Researcher: The target is the FlgN protein from Clostridiaceae.

Target sequence: MDLKVLIDELIYASQKKEMNLKTLLDLTIAQKSFIKNGDLDKLATAISQKQSTIEKINQMDIDFLNGYNRLKRSLGVTSIEDIDVVKYPALKELKLNISNIMGLLKQIEEIDQNNTKNLKIDFEKVKMDMKKLKEKKQSTKIASSYTKKYAQVQGVFIDHK

Starting minibinder sequence: MKEKKLEKIMNKYKKRMSSKNYKRAKKLAKLFLKLFENDPDVSLETIVEAAIEMVLEKKLRLI

Predicted starting complex, target first:
């Protein structure tokens, strides 16, 4: 196989991966806002779009890893950092793209961890509220019929809580 | 898979809410299923009930 063709294919693949990671980052940032504002519909859409983008990235990673291992084998190296970029100048762009990809992954992970934390906090609040409502409903079943604040006949009772 | 069991539990609530709210609650329940997939203390029933409660209040009371 022509080594220059392999390098060019890896550069193209890394560019496409970087583009999809930028999309994933944008969705992850938007998800943060939707969690804060309680926008369920937009949150659900963002989650679906993130999953689709992740599936694309996972498929790219399979092919990229195969090509990357072939490159290392053809050059007799165990790491891309050992490659002489004077002899293979196109590898400068590949190295830069990989560095940019790693930076994007770090940003996405940090924001996603915070988004996950905030969703779990909201879930626990709802779970606690449901427990309190069940306990109150059981203990005030008859009382709420007679102790409504407005004390008017014909169902104009309001729970005094 | 757990998604099929989640759907079975969700069906108990299908007639108790509007079709729009049911679809929203199901999407939210699937989110929580993935969020808590490695947490053995969170049951599928709790996930479904929390998702329904959040949708019926019509606002996520986040943060």
């Amino acid at each position: 196989m022509d080594l220059k063709v392999l390098i060019d294919e890896l550069i193209y693949a890394s560019q496409k991966k970087e583009m999809n990671l930028k999309t994933l980052l944008d969705l992850t940032i938007a998800q943060k806002s939707f969690i804060k504002n309680g926008d369920l519909d937009k949150l659900a859409t963002a989650i679906s779009q993130k999953q689709s983008t992740i599936e694309k990235i996972n498929q790219m990673d399979i092919d990229f890893l195969n090509g990357y291992n072939r490159l290392k084998r053809s050059l007799g190296v165990t790491s891309i950092e050992d490659i002489d970029v004077v002899k293979y100048p196109a590898l400068k762009e590949l190295k830069l793209n990989i560095s940019n990809i790693m930076g994007l992954l770090k940003q996405i992970e940090e924001i996603d961890q915070n988004n996950t934390k905030n969703l779990k906090i909201d879930f626990e609040k709802v779970k606690m509220d449901m427990k309190k409502l069940k306990e109150k409903k059981q203990s005030t079943k008859i009382a709420s019929s007679y102790t409504k604040k407005y004390a008017q006949v014909q169902g104009v009772f309001i729970d005094h809580k | 898979m757990k998604e099929k069991k989640l759907e079975k539990i969700m069906n108990k609530y299908k007639k108790r809410m509007s079709s729009k709210n049911y679809k929203r609650a199901k999407k939210l329940a699937k989110l929580f299923l993935k969020l808590f997939e490695n947490d053995p203390d969170v049951s599928l029933e709790t996930i479904v009930e929390a998702a329904i409660e959040m949708v019926l209040e019509k606002k996520l009371r986040l943060i």

Modeller: The structures and binding effects here may be plausible, but all are computed rather than measured.

Researcher: The first mutant carries R24P, L28Y and L62F. In the binder's second helix, R24 and L28 rest against target L40, and R24 forms a salt bridge with target D41. Loop residue L62 grazes target G38. Is predicted affinity left intact?

Modeller: No, it drops, and no reliable complex emerges. Proline cannot form the salt bridge and tends to disrupt helices, though any of the substitutions could be responsible. The starting design remains the template for the next mutant.

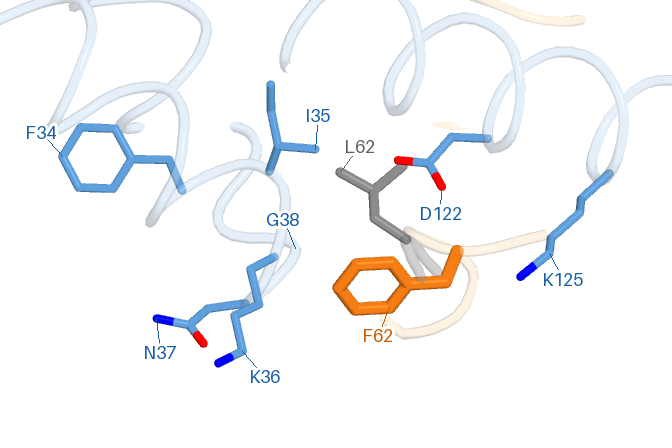
L62F near target K36, G38 and D122, with the old side chain gray, the new one orange and target residues blue. The close-ups each come from a single predicted structure, whose polar contacts are dashed; the text counts only contacts that most of the models share.

Researcher: Next come F36Y and R61G. F36, in helix 2, lies against target K120 and F123, while loop residue R61 pairs with target D129. Does the modelled binder bind more or less avidly?

Modeller: More avidly, it seems, so this becomes the template. Y36 keeps the ring contacts and adds a hydrogen bond to target E124. G61 gives up the salt bridge and skims target I35, K36, G38 and D122, while binder F32 gains target L119. The hydroxyl may help, as may a more flexible loop.

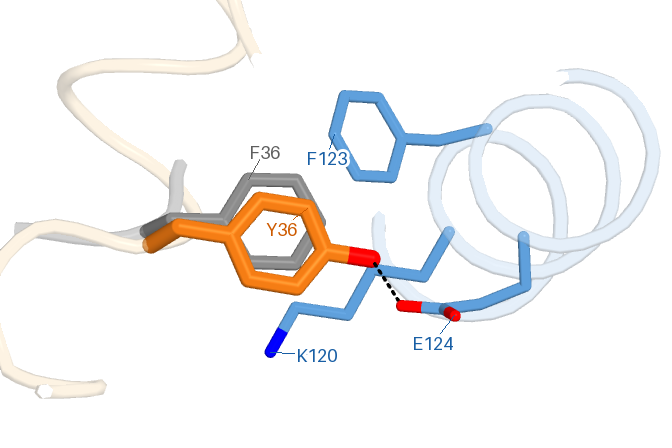
F36Y beside target K120, F123 and E124.

Researcher: Now L31A, E53K and I63V. L31 in helix 2 touches target I47 and L119, E53 in helix 3 touches target V126 and M130, and terminal I63 brushes target K36. Tighter or looser predicted binding?

Modeller: Looser. A31 still reaches target I47 but loses L119. K53 keeps the same neighbours, and V63 just reaches target K125. Lost hydrophobic contact is a plausible cause, though the charge reversal may also matter.

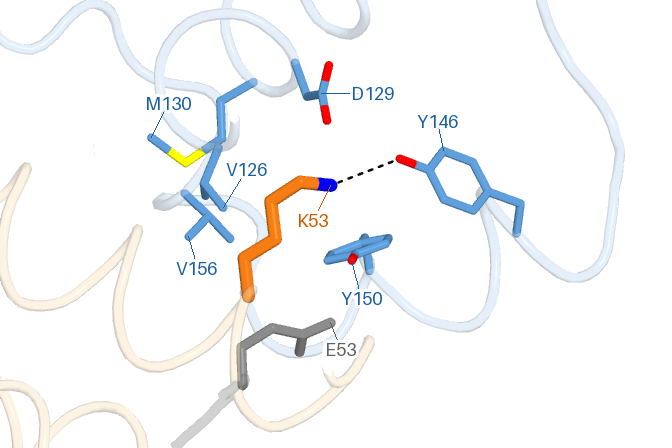
E53K near target V126, D129 and M130.

Researcher: V42M and L60I both alter loops. V42 meets target F123, and L60 meets target G38 and L40. Does computed affinity survive?

Modeller: Yes, it is about the same, and the template stays. M42 adds target K127, and I60 adds target I35 and L43, but binder I47 loses target F123. The gains and the loss may offset each other.

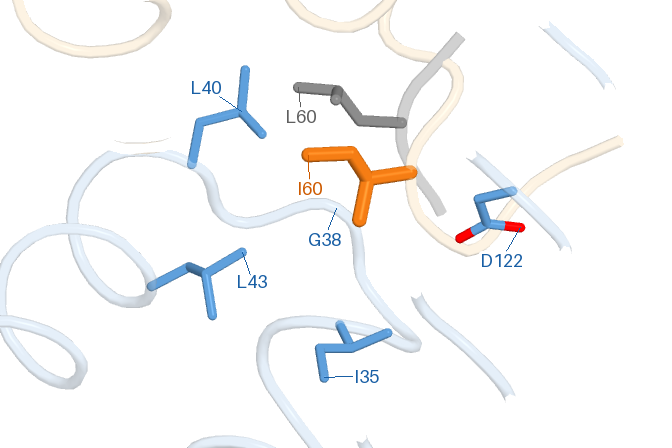
L60I among target I35, G38, L40 and L43.

Researcher: Y36G stands alone, replacing the tyrosine that contacts target K120, F123 and E124. More or less avid binding in the prediction?

Modeller: Far less avid, with no dependable binding arrangement. Glycine removes both ring and hydroxyl and is a poor helix former, so it probably costs contact and stability together.

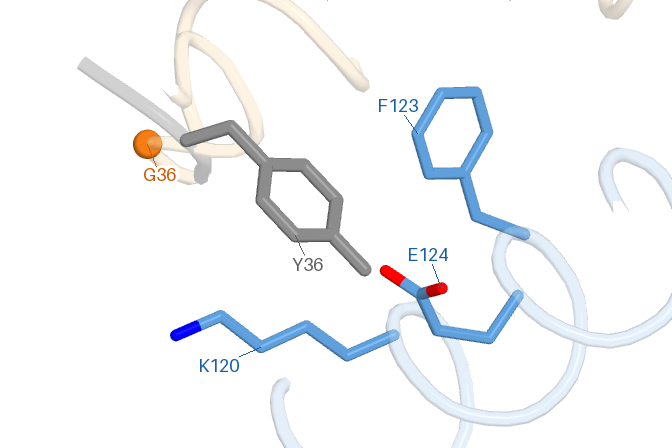
Y36G with target K120, F123 and E124.

Researcher: Consider F32Y with M54I. In the template, F32 of helix 2 sits against target L119 and F123, and M54 of helix 3 against target D122 and V126. Is binding predicted to be tighter or looser?

Modeller: Neither, really, so neither substitution is kept. Y32 retains its neighbours and hydrogen-bonds to the backbone of target L119. I54 loses target D122, and binder L60 loses target G38. The effects may cancel, or each may be small.

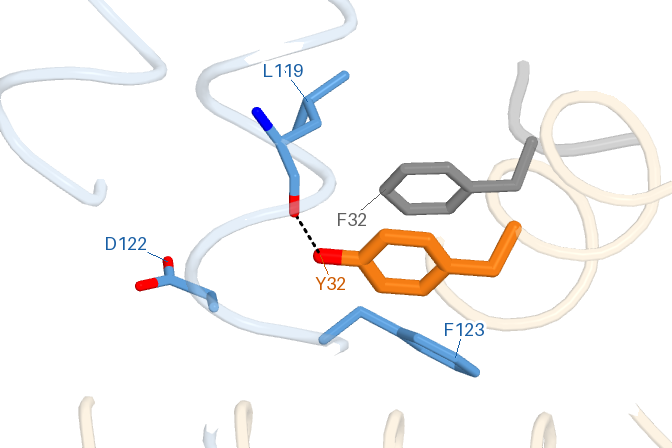
F32Y beside target L119, D122 and F123.

Researcher: The next mutant has M54R and K59G. M54 contacts target D122 and V126, while loop residue K59 touches V126 and forms a salt bridge with target D129. Does modelled affinity hold?

Modeller: No, it falls steeply, and the binder finds no convincing placement. Arginine brings charge to a largely nonpolar patch, and glycine removes the salt bridge. Either could do the damage.

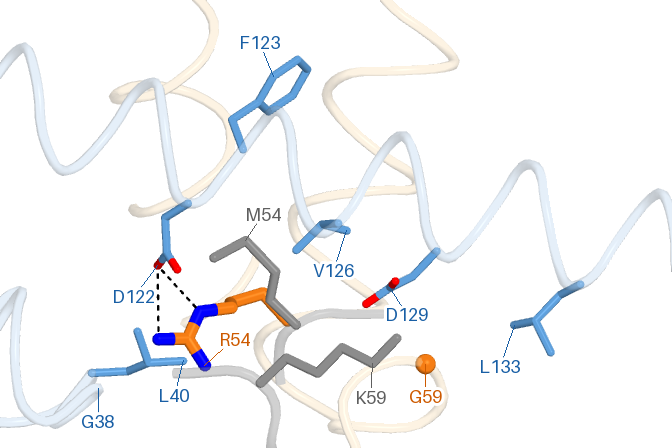
M54R and K59G near target D122, F123, V126 and D129.

Researcher: What about A50E and L62I? A50 in helix 3 faces target F123, and L62 now lightly touches target D122. Should we expect more or less avid binding?

Modeller: Less avid, it seems, despite new contacts. E50 adds target V126 and K127, hydrogen-bonding to the latter's backbone, and I62 meets target K125. Other binder residues pick up target F157 and D159. However, binder T46 loses target K127, and binder E49 loses target M130. A large, charged side chain may fit poorly where alanine sat against the ring.

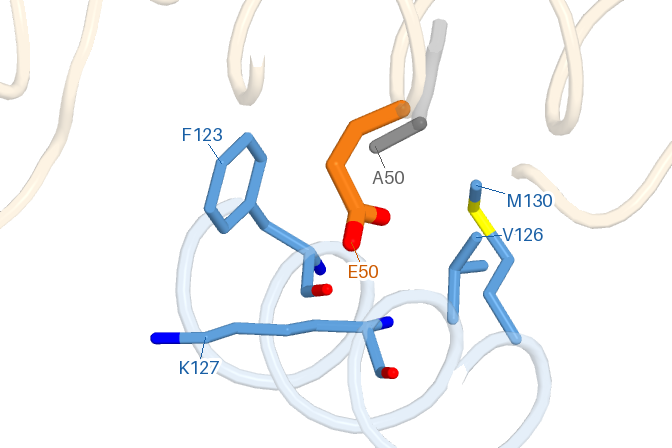
A50E among target F123, V126, K127 and M130.

Researcher: I63N changes only the terminal residue, which brushes target K36. Tighter or looser, as computed?

Modeller: Tighter, and this becomes the template. N63 lies against target I121 instead. A polar residue may suit the exposed chain end, but the contacts alone do not explain the gain.

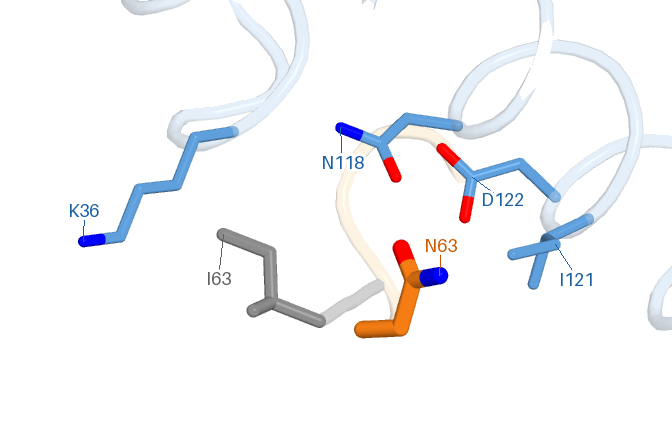
I63N near target K36, N118, I121 and D122.

Researcher: Now L31Y, F32L and I47V. L31 touches target I47 and L119, and F32 touches target L119 and F123. The binder's own I47, in helix 3, also meets F123. Is predicted affinity preserved?

Modeller: No, it drops. Y31 keeps its neighbours and hydrogen-bonds to target Q31, and L32 keeps its neighbours too. V47 scarcely reaches target F123, although binder M54 now contacts it. Smaller side chains may enclose that ring less well, but the tyrosine could also be a poor fit.

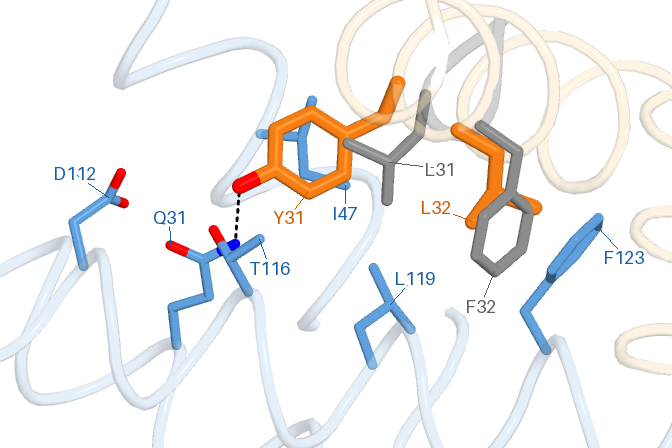
L31Y and F32L near target Q31, I47, L119 and F123.

Researcher: Take L28W with K59S. L28 rests on target L40, and K59 engages target V126 and D129. More or less avid in the model?

Modeller: Much less avid. W28 extends to target L43 and L119, S59 makes no lasting contact, and the binder shifts. Binder F32 loses target L119, binder V55 loses target L40, and the G61 backbone loses a hydrogen bond to target D122. Tryptophan may wedge the surfaces apart, or the missing salt bridge may release the loop.

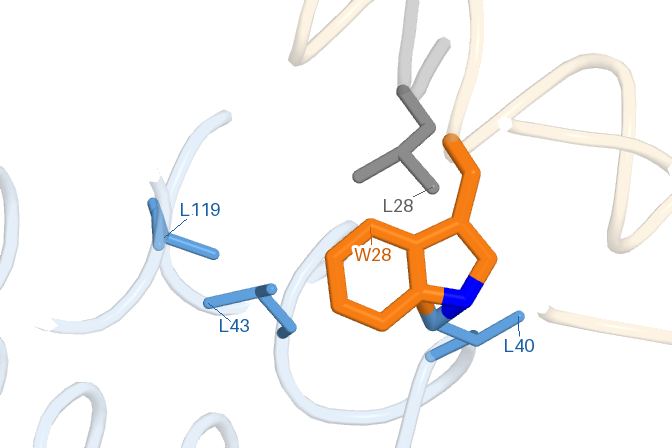
L28W beside target L40, L43 and L119.

Researcher: F32E is a single substitution of the ring lying against target L119 and F123. Tighter or looser predicted binding?

Modeller: Far looser, and no credible complex forms. Burying a carboxylate against leucine and phenylalanine is probably too costly, since it must shed water without gaining a charged partner.

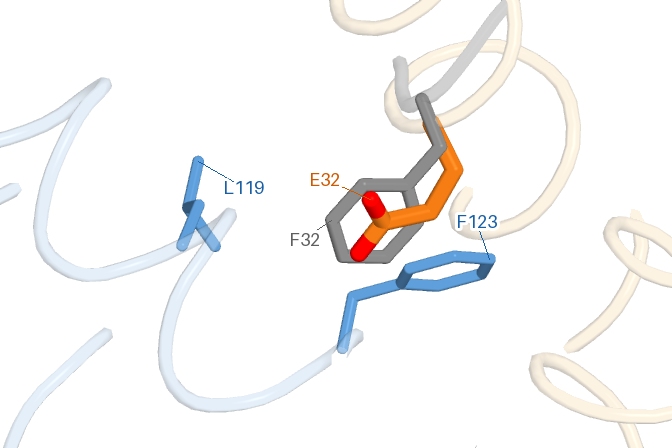
F32E with target L119 and F123.

Researcher: Next are Y36T, T46F and N63Y. Y36 contacts target K120, F123 and E124, T46 in helix 3 touches target K127, and N63 touches target I121. Does computed affinity stay intact?

Modeller: No, it drops sharply. F46 adds target F123 and M130, while Y63 spreads over target I35, K36, N118 and I121 and hydrogen-bonds to the K36 backbone. But T36 keeps only F123, binder L31, L35 and I47 each lose a hydrophobic partner, and binder D39 approaches the like-charged target E124. Added contact at the edges apparently cannot make up for a disturbed centre.

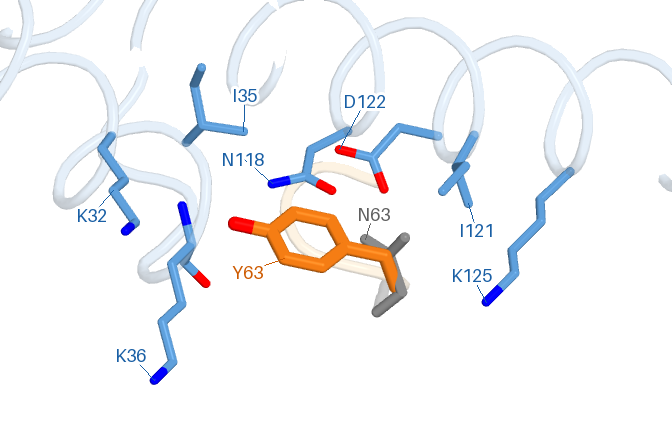
N63Y among target I35, K36, N118 and I121.

Researcher: Y36F and N63M replace the tyrosine hydrogen-bonded to target E124 and the asparagine beside target I121. Is the binder expected to bind more or less avidly?

Modeller: Less avidly. F36 retains target K120 and F123 but lacks the hydrogen bond, and M63 has no stable partner. That fits a useful role for the hydroxyl, though the terminal substitution could also account for the decline.

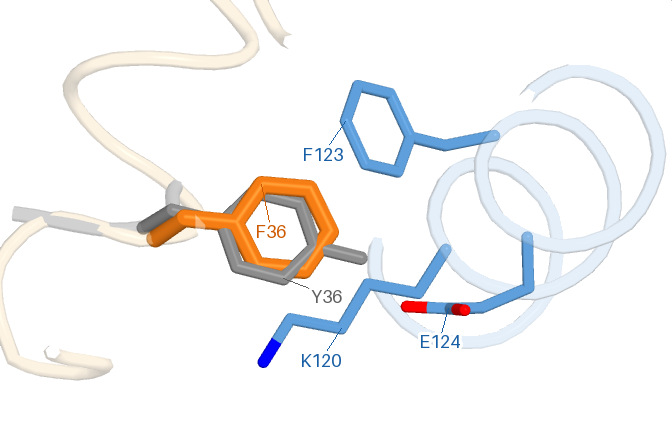
Y36F beside target K120, F123 and E124.

Researcher: Now L35Y, V55L and L62V. L35 in helix 2 touches target T116 and L119, and its backbone hydrogen-bonds to target K120. V55 in helix 3 meets target L40, and the L62 backbone hydrogen-bonds to target D122. Tighter or looser in the model?

Modeller: Much looser. Y35 touches the same residues and hydrogen-bonds to T116, but the backbone bond is gone. L55 keeps L40, V62 disengages, and binder R24 takes over target A44 from binder K27. Extra bulk may unsettle the helices, though the contacts do not clearly explain so large a loss.

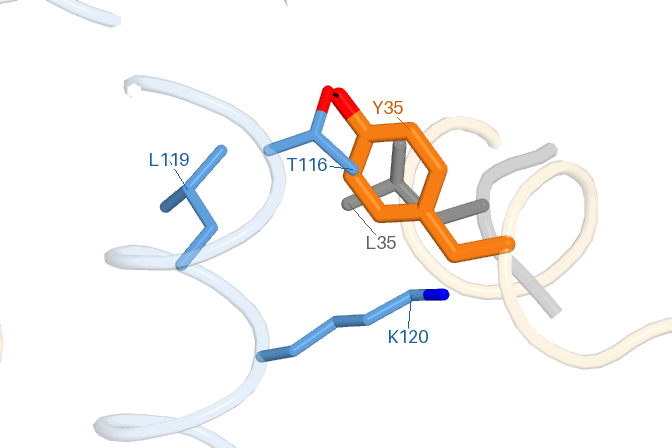
L35Y near target T116, L119 and K120.

Researcher: This mutant combines K4E, K27F and F32Y. K4 in helix 1 has no regular target partner, K27 in helix 2 touches target A44, and F32 touches target L119 and F123. Is predicted affinity left intact?

Modeller: It actually increases, making this the template. F27 covers target L43, A44 and I47, Y32 hydrogen-bonds to the target L119 backbone, and E4 stays out of the interface. Binder M54 gains target F123, while binder L35 loses target T116 and binder V55 loosens from target L40. A ring on that hydrophobic patch is an appealing explanation, since F32Y brought no net gain alongside M54I, but no mutant isolates it.

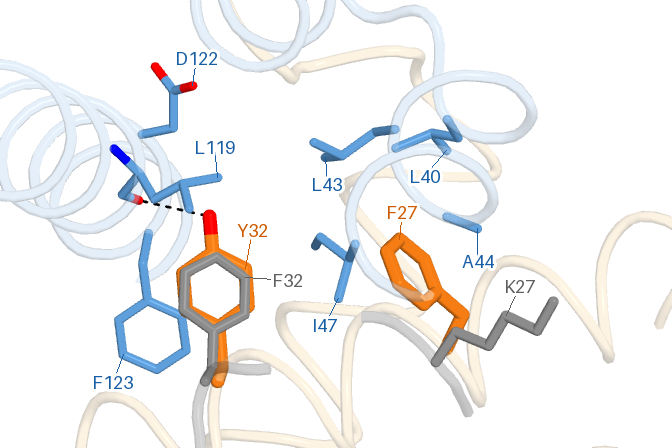
K27F and F32Y near target L43, A44, I47, L119 and F123.

Researcher: M54H alone replaces the methionine now touching target D122, F123 and V126. More or less avid predicted binding?

Modeller: Less avid, it seems. H54 keeps only V126. Binder Y32 loses target L119, hydrogen bond included, and binder K59 loses V126, although binder L35 gains target T116 and K120. A rigid, polar ring probably fills this space less well than flexible methionine.

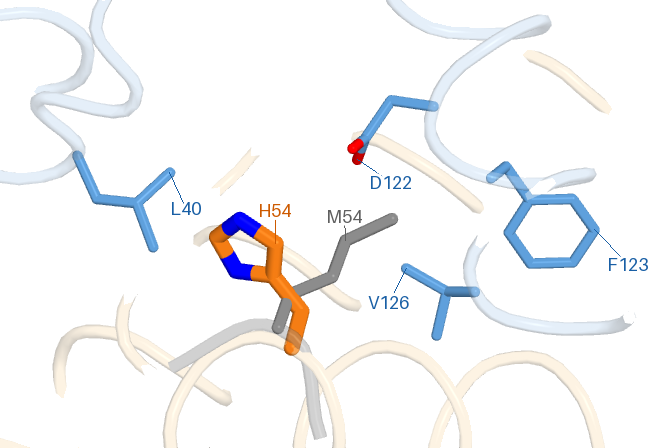
M54H near target D122, F123 and V126.

Researcher: V55F replaces a valine that now only grazes target L40. Tighter or looser, as modelled?

Modeller: Looser. F55 makes no better contact with L40, while binder R24 and L28 lose it, and binder L31 loses target I47. Binder E57 also nears the like-charged target D129. The ring may be nudging helix 2 away.

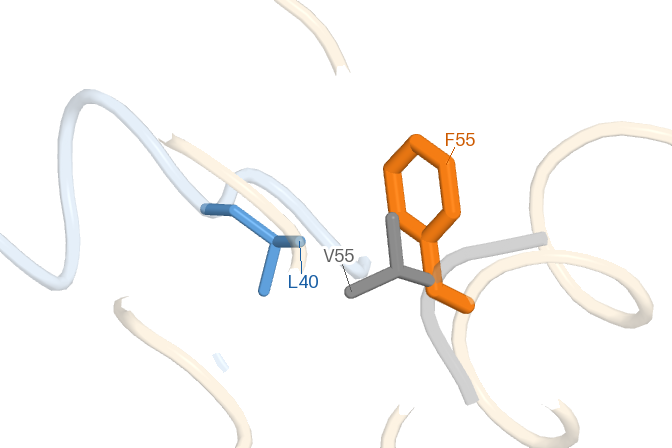
V55F beside target L40.

Researcher: Which design is best overall?

Modeller: The template carrying K4E, K27F, F32Y, F36Y, R61G and I63N. It is predicted to bind far better than the start, with a confidently modelled interface.

Final sequence: MKEEKLEKIMNKYKKRMSSKNYKRAKFLAKLYLKLYENDPDVSLETIVEAAIEMVLEKKLGLN

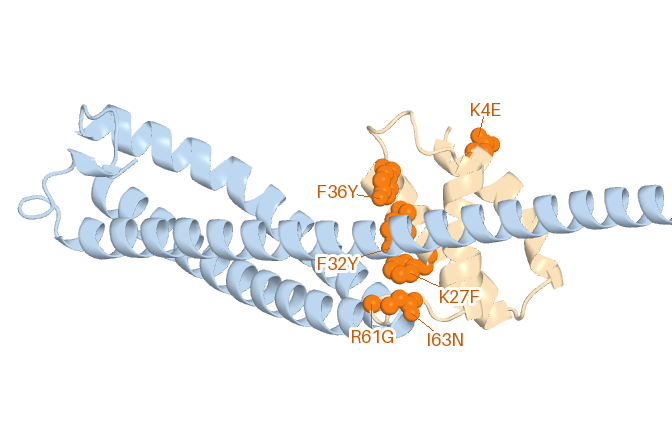
The final complex, with the target pale blue, the binder pale orange and side chains that differ from the start as orange spheres.

Researcher: What does this target want from a binder?

Modeller: The predictions favor a close hydrophobic fit around target L119 and F123. The clearest evidence is for binder positions 32 and 36, which do well with aromatic rings, while glutamate at 32 or glycine at 36 brings a large loss. The best design has tyrosines there, hydrogen-bonding to the target L119 backbone and E124. Flexible methionine is favored over histidine at 54, valine over phenylalanine at 55, and asparagine over isoleucine at 63.

Evidence from combined substitutions is less certain. It favors phenylalanine at binder 27 against target L43, A44 and I47, leucines at 28, 31 and 35, and isoleucine at 47 and alanine at 50 beside target F123. It also supports keeping the salt bridges from binder R24 to target D41 and binder K59 to target D129, with glycine at 61 letting the backbone approach target D122.

The predictions disfavor charge in the hydrophobic centre, smaller side chains around target F123 and extra bulk at binder 28, 35 or 55. New contacts often fail to help when they come at the expense of existing ones.